Engineer: The target is a STAS/SEC14 domain-containing protein from Pontiella.

Target sequence: MYHIHENPDHLLVEFRRDFDYPMIQTIIHHETTMLEYPATNDIWLIGTHHADIRLGELESMVQEFQCRCPKDATRTKTAVVCDQGLTQAVIELWMAEAQKRVAFEMRMFKTLEEAEGWLGVAVAEVA

Starting minibinder: MSLMKSFQMSEDELLELFKKDPEEAERALKLLEDMMKNRGEDVSDQVKRLYERVKRAVKRLEAQ

Predicted structure:
């Protein structure tokens, strides 16, 4: 389904299939078991996978993030890496609702390298 | 209904869907209107095109 890579200064969530809301809930829960408080930056590497998310589930997803983000948490950054146009559109809808209600900053990128640059982490190059 | 499927539906297909579930029509239009207000020019062309199709489908639904 997915794999979470623990790096020194961020978590990298590698998506290995198309996703639905239960998978997002599972990923969020998994991250909380890996993080020492306060929360750390993360990258959600969706790539070209499709989103099977329903309209009503957008609100539930925002609530999941709100409940897991302490009020006084350090401002973290969540980068979403997605290069699939329809999935990008779904994520835009979610981010529009979430950005007003969560303490962390979110941005979407087409490539992992762009996301790593925004987080200020070292870029791993493979020739 | 999956949101990705909505982006692929024509205005006529959306109208038929909204006839079966008028509450979903209202929720979809409100969500898209709020997004257009808050993000305006930063909204992708796909979302803008969906908004226009949903808006037209809702207007046709209300005309019936």
């Amino acid at each position: 389904m997915y794999h979470i890579h623990e790096n020194p200064d961020h978590l990298l969530v590698e998506f290995r299939r198309d996703f639905d809301y239960p998978m997002i809930q599972t990923i969020i829960h998994h991250e909380t078991t890996m993080l020492e408080y306060p929360a750390t930056n993360d990258i959600w590497l969706i790539g070209t996978h499709h989103a099977d998310i329903r309209l009503g589930e957008l609100e539930s997803m925002v609530q999941e993030f709100q409940c897991r983000c302490p009020k006084d948490a350090t401002r973290t950054k969540t980068a979403v890496v997605c290069d699939q146009g329809l999935t990008q559109a779904v994520i835009e809808l979610w981010m529009a609702e979430a950005q007003k209600r969560v303490a962390f900053e979110m941005r979407m990128f087409k490539t992992l390298e762009e996301a790593e640059g925004w987080l200020g982490v070292a870029v791993a190059e493979v020739a | 209904m999956s949101l990705m499927k909505s982006f692929q539906m024509s205005e006529d297909e959306l109208l038929e869907l909204f006839k079966k579930d008028p509450e979903e029509a209202e929720r979809a239009l409100k969500l898209l209107e709020d997004m257009m207000k808050n993000r305006g020019e930063d909204v992708s062309d796909q979302v803008k095109r969906l908004y226009e199709r949903v808006k037209r489908a809702v207007k046709r639904l209300e005309a019936q």

Analyst: All structures and changes in binding here are computed, not measured.

Engineer: Would swapping the starting binder for the variant with R39→K and V47→Y improve binding?

Analyst: No, the prediction is a setback. Lysine keeps the positive charge in a binder loop, while tyrosine puts a large ring on helix 4. Neither design settles into a reliable pose on the target, so contacts cannot explain the difference. The starting design remains the parent sequence.

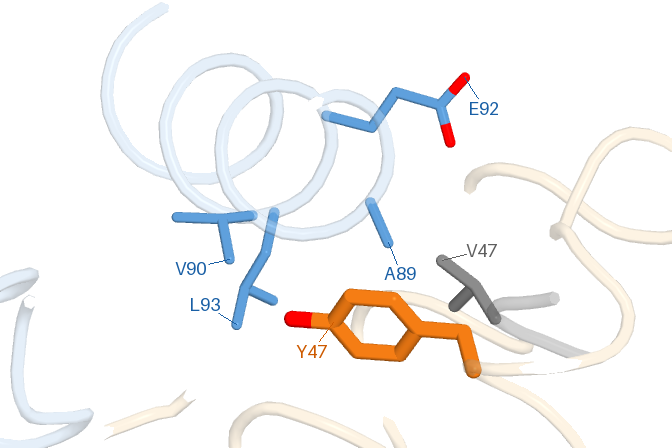
V47→Y is shown with the old side chain in gray, the new one in orange, and target residues A89, V90, E92 and L93 in blue. Each close-up shows one of several predicted models, with close polar atoms joined by dashes; the text goes by what most predictions agree on, which may be fewer bonds.

Engineer: Is S2→H together with D34→N a favourable change?

Analyst: Yes, it is predicted to be favourable, and the binder now has a well-defined pose. Its H2, in the opening loop, rests against target D52 and hydrogen bonds to it, while its N34, on helix 3, only grazes target K100. Histidine reaches farther than serine and can donate a hydrogen bond to a carboxylate, which may help, though either mutation could be responsible. Both enter the parent sequence.

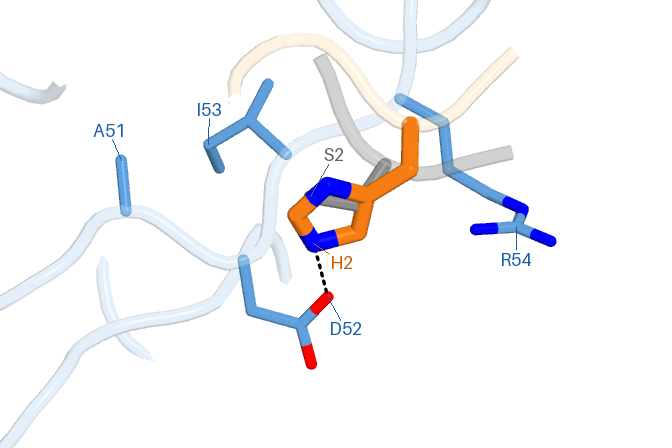
S2→H is shown with target A51, D52, I53 and R54.

Engineer: With R27→F and V47→H, is binding tightened or loosened?

Analyst: Greatly loosened, by the look of the prediction. In the parent, R27 on helix 3 lies against target L55, and V47 on helix 4 meets target A89. The variant cannot be placed reliably. A polar histidine ring may suit that small nonpolar contact poorly, but its effect is mixed with that of the phenylalanine.

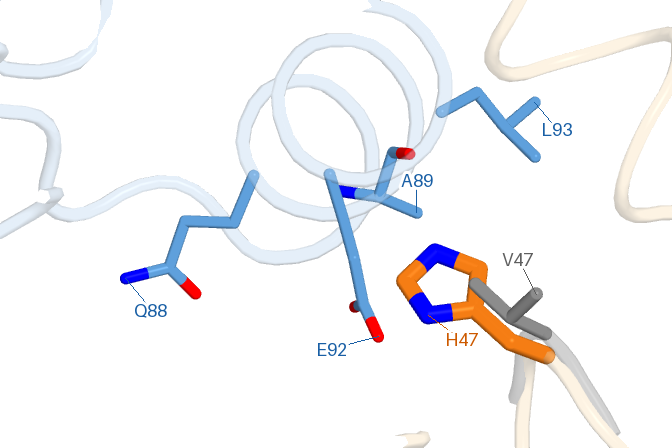
V47→H is overlaid on the parent's pose beside target Q88, A89, E92 and L93.

Engineer: Would the variant with L31→N and R39→D improve on the parent sequence?

Analyst: No, a large setback is predicted. Binder L31, on helix 3, sits against target L93 and E97, and binder R39 touches target A96 and hydrogen bonds to Q99. No dependable pose remains after the change. Asparagine may be too polar to replace leucine, and aspartate both shortens the loop side chain and reverses its charge.

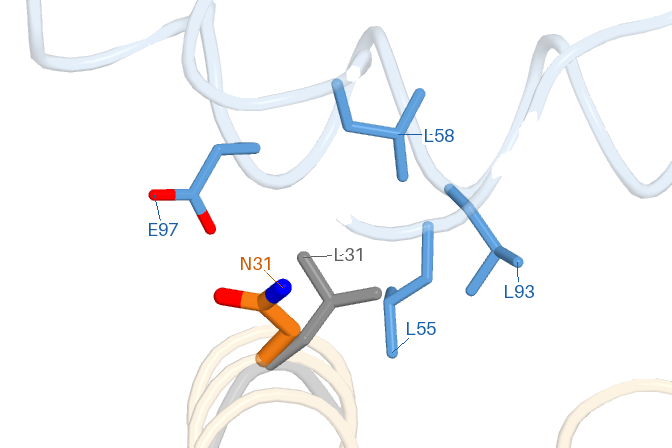
L31→N is overlaid on the parent's pose beside target L55, L58, L93 and E97.

Engineer: Could you say whether L31→V with V47→K is favourable?

Analyst: No, it is computed to be strongly unfavourable. The parent's contacts, L31 with target L93 and E97 and V47 with target A89, give way to an uncertain placement. Valine is hydrophobic but may fall short of leucine's reach, and lysine brings a charge that would be costly to bury. Either could account for the loss.

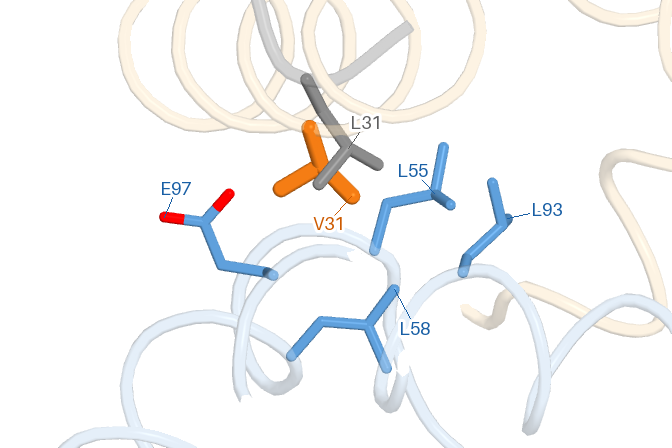
L31→V is shown with target L55, L58, L93 and E97.

Engineer: Does R27→F alone tighten or loosen binding?

Analyst: It loosens predicted binding. Binder R27 leans on target L55, whereas the phenylalanine variant has no clear pose. Arginine's flexible stem can cover a leucine while its charged tip stays in water, which a rigid ring may not match. The loss is smaller than when V47→H accompanies it, suggesting that the histidine does harm of its own.

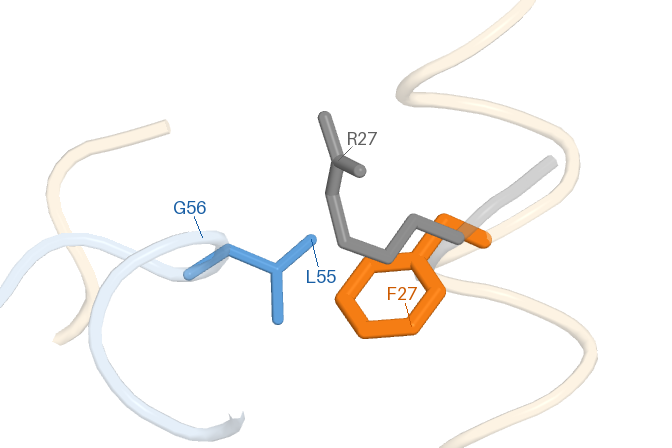
R27→F is shown with target L55 and G56.

Engineer: Would taking L3→V and V47→S give us a better binder?

Analyst: No, the modelled result is a setback. On helix 1, binder L3 forms a backbone-to-backbone hydrogen bond with target I53 and nestles among I53, R54, L55, L58 and V90. Binder V47 covers target A89. The variant's position is unresolved. Both mutations remove nonpolar surface, so poorer packing is a plausible cause, though neither is isolated.

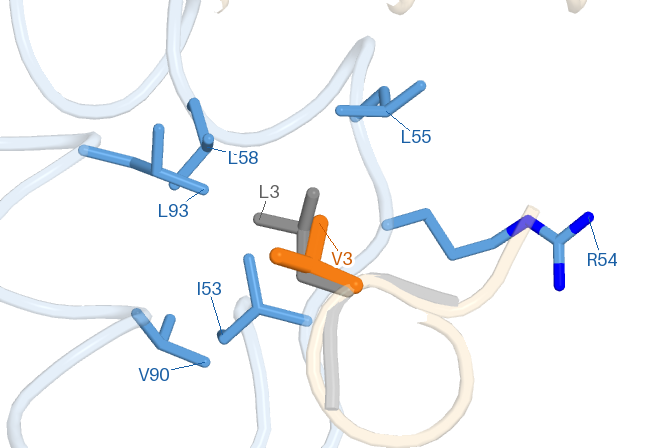
L3→V is shown with target I53, R54, L55, L58, V90 and L93.

Engineer: Is H2→N with E52→V favourable for binding?

Analyst: It is neutral in the prediction, neither favourable nor harmful. Binder N2 keeps the hydrogen bond to target D52 without histidine's packing, which suggests the bond matters more than the ring. The binder's own position 52, on helix 4, makes no lasting target contact as glutamate or valine. The parent sequence stays as it is.

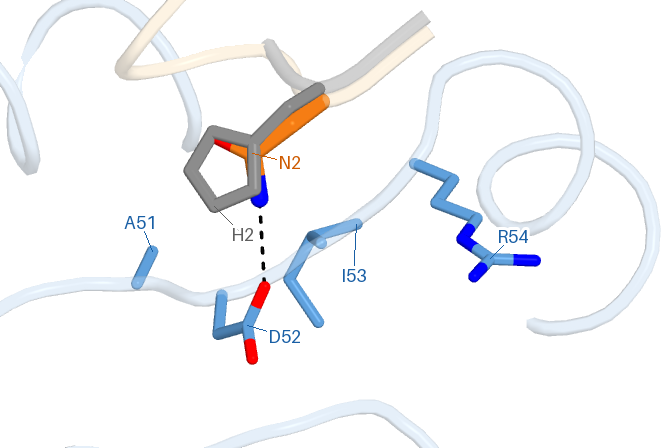
H2→N is shown with target A51, D52, I53 and R54.

Engineer: With E24→V and R39→W, is binding tighter or looser?

Analyst: It is expected to be much looser. The parent's E24, on helix 3, rests on target L55, and its R39 reaches target A96 and Q99. The variant finds no convincing pose. Valine is shorter than glutamate and less suited to a helix, while tryptophan may be too bulky to reproduce arginine's hydrogen bond.

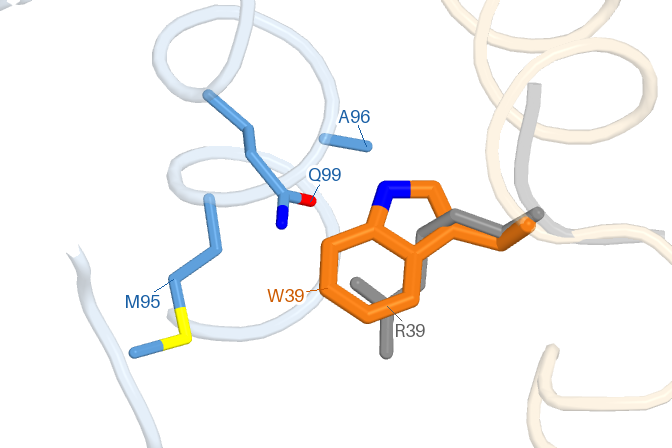
R39→W is overlaid on the parent's pose beside target M95, A96 and Q99.

Engineer: Would replacing the parent with the A28→P and L32→I variant be an improvement?

Analyst: No, it is a major predicted setback. Binder A28 and L32, both on helix 3, only brush target L55 and L93 respectively, so direct contacts say little about why the pose becomes uncertain. Proline lacks the backbone hydrogen that a helix needs, and isoleucine branches close to the backbone. The pair may distort a helix that carries several interface residues.

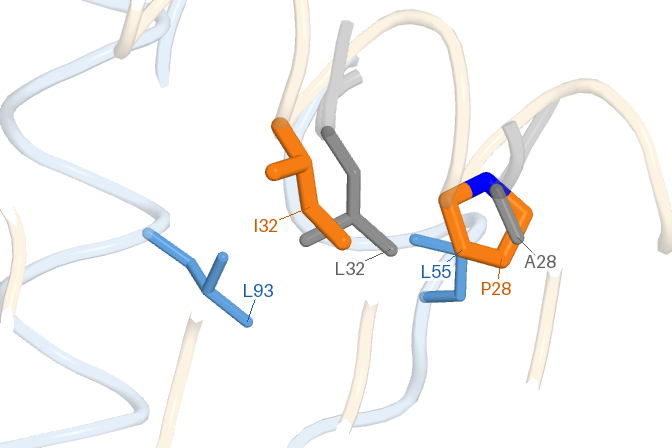
A28→P and L32→I are overlaid on the parent's pose beside target L55 and L93.

Engineer: Is M35→R a favourable mutation?

Analyst: Yes, it is predicted to be highly favourable. On helix 3, binder M35 lies against target E92, L93 and A96. Arginine keeps the packing with E92 and L93, gives up A96 in this variant, and adds a salt bridge to E92. Binder V47 also gains contact with target L93.

This single mutation earns the credit. The likely reason is that arginine's stem does much of methionine's nonpolar work while its tip pairs with the neighbouring negative charge. R35 joins the parent sequence.

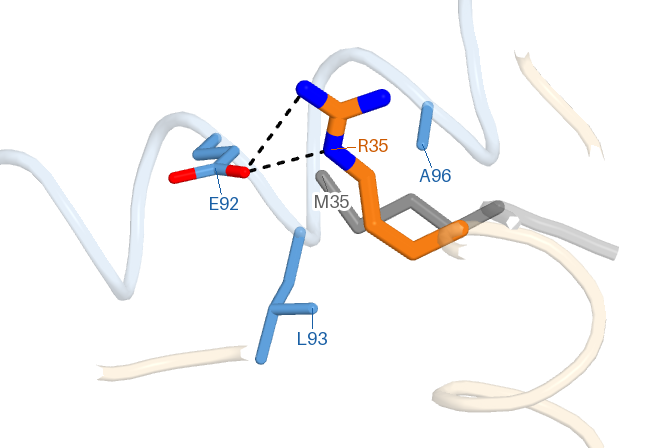
M35→R is shown with target E92, L93 and A96.

Engineer: With L31→F, does binding tighten or loosen?

Analyst: It loosens sharply in the prediction. In the current parent, L31 fits among target L55, L58, L93 and E97, bridging both sides of the site. With phenylalanine, the binder has no trustworthy placement. The ring is also hydrophobic, so size or shape is the likely problem. The earlier losses with asparagine and valine fit a preference for leucine, although each comes with a second mutation.

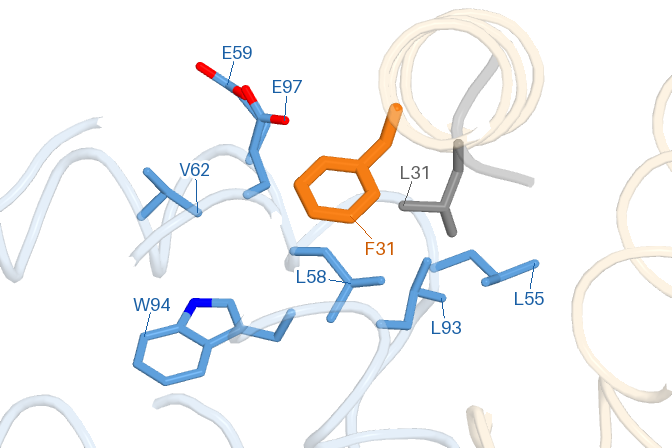
L31→F is shown with target L55, L58, E59, V62, L93, W94 and E97.

Engineer: Would switching to E24→T and N34→I improve the binder?

Analyst: No, the computed setback is large. Binder E24 contacts target L55, and in this parent N34 hydrogen bonds to target E97. The variant has no settled pose. Isoleucine's side chain cannot make that bond, and threonine may be too short to replace glutamate. Either loss could matter.

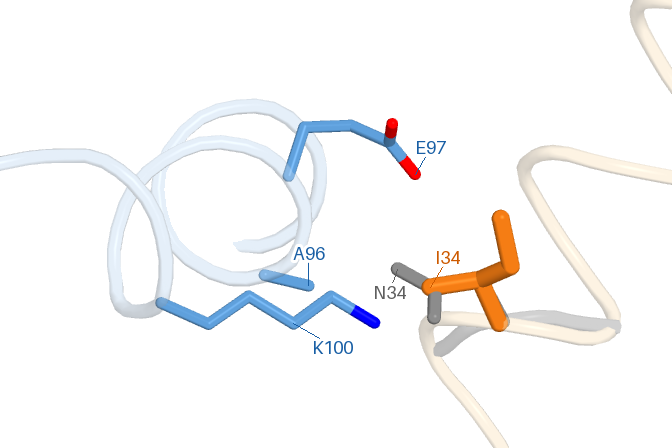
N34→I is overlaid on the parent's pose beside target A96, E97 and K100.

Engineer: Could you say whether F7→W with V43→I favours binding?

Analyst: No, the pair is predicted to be very unfavourable. Binder F7, on helix 1, sits on a nonpolar patch of target L86, A89 and L93, while the binder's loop residue V43 just skims target E92. Both side chains grow, and the pose becomes unreliable. Crowding by tryptophan is plausible, but the isoleucine may contribute.

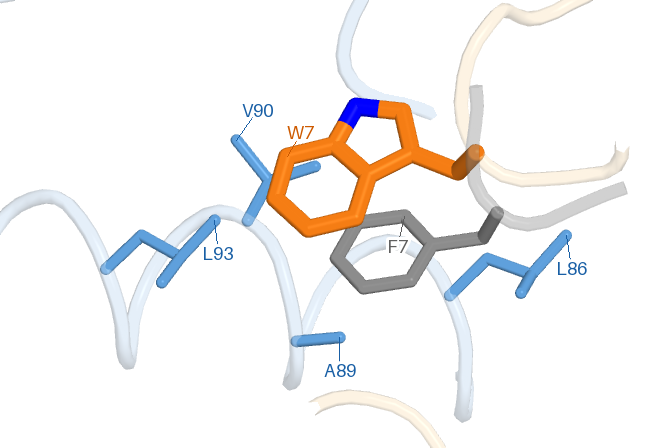
F7→W is overlaid on the parent's pose beside target L86, A89, V90 and L93.

Engineer: Do A28→R and L32→M tighten or loosen binding?

Analyst: They loosen it greatly, going by the prediction. The parent's A28 and L32 make only glancing contact with target L55 and L93, which hardly explains why the variant lacks a defined pose. Since both substitution pairs at these positions fare badly, the original residues may help seat helix 3, with little room for other shapes.

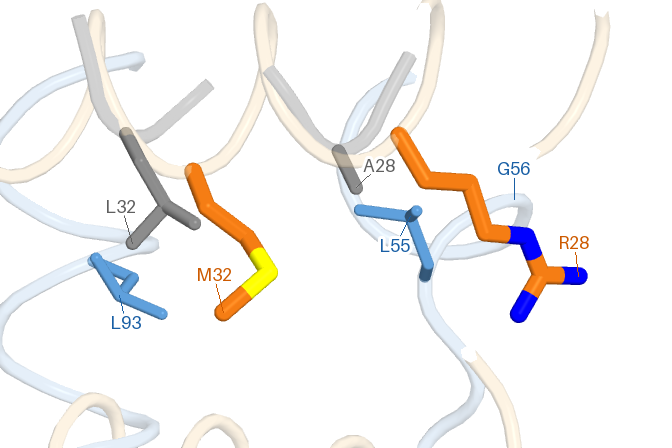
A28→R and L32→M are shown with target L55, G56 and L93.

Engineer: Would swapping the parent sequence for the V43→A and Q46→N variant improve binding?

Analyst: Yes, an improvement is predicted. Binder position 43 grazes target E92 both before and after. On helix 4, binder Q46 hydrogen bonds to the backbone of target G85 and rests on A89, whereas N46 only brushes G85, L86 and A89. Meanwhile, binder V47 picks up packing against target A89.

The mutated residues' own contacts do not explain the gain. Smaller side chains may let helix 4 settle more closely, but neither mutation can be credited alone. Both are kept.

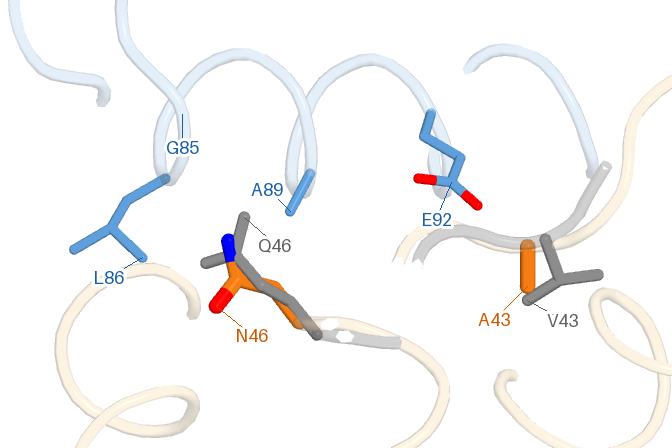
Q46→N and V43→A are shown with target G85, L86, A89 and E92.

Engineer: Which design is best overall?

Analyst: It is the one carrying S2→H, D34→N, M35→R, V43→A and Q46→N. It is predicted to bind far better than the start, with a confidently modelled interface.

Final sequence: MHLMKSFQMSEDELLELFKKDPEEAERALKLLENRMKNRGEDASDNVKRLYERVKRAVKRLEAQ

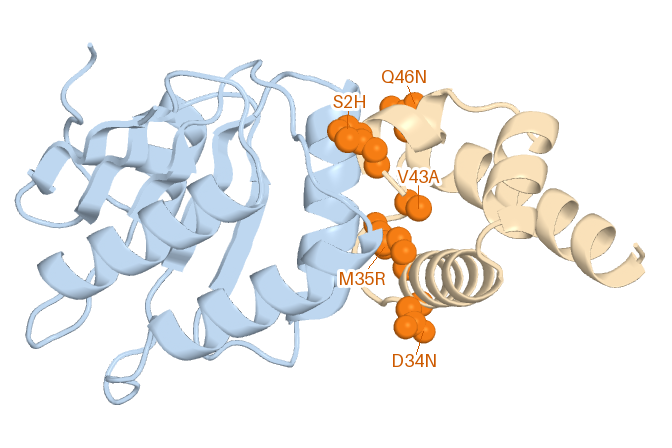
The final complex shows the target in pale blue and the binder in pale orange, with side chains that differ from the start as orange spheres.

Engineer: What does this target want from a binder?

Analyst: The predictions favour closely fitted nonpolar side chains over target L55, L58, L86, A89, V90 and L93. Binder L3, F7, L31 and V47 supply that core. Binder M4 and Q8 add cover on target L86, and binder E24 and R27 flank target L55. At the chain's start, the backbones of binder M1 and L3 hydrogen bond to those of target L55 and I53.

Around the core, they favour polar partners. The clearest is arginine at binder position 35, which packs against the target helix and pairs with its E92. Binder S44 also hydrogen bonds to that glutamate, and binder N38 to target Q99. Histidine or asparagine at binder position 2 serves target D52, and the smaller alanine and asparagine at 43 and 46 are favoured as a pair.

They disfavour phenylalanine at binder positions 27 and 31. With less certainty, because the mutations come in pairs, they also argue against shrinking L3 or L31, enlarging F7, putting polar or bulky residues at 47, and disturbing E24, A28, L32, N34 or R39. The best predicted binding comes from preserving the fit of the hydrophobic core and matching the polar groups at its rim.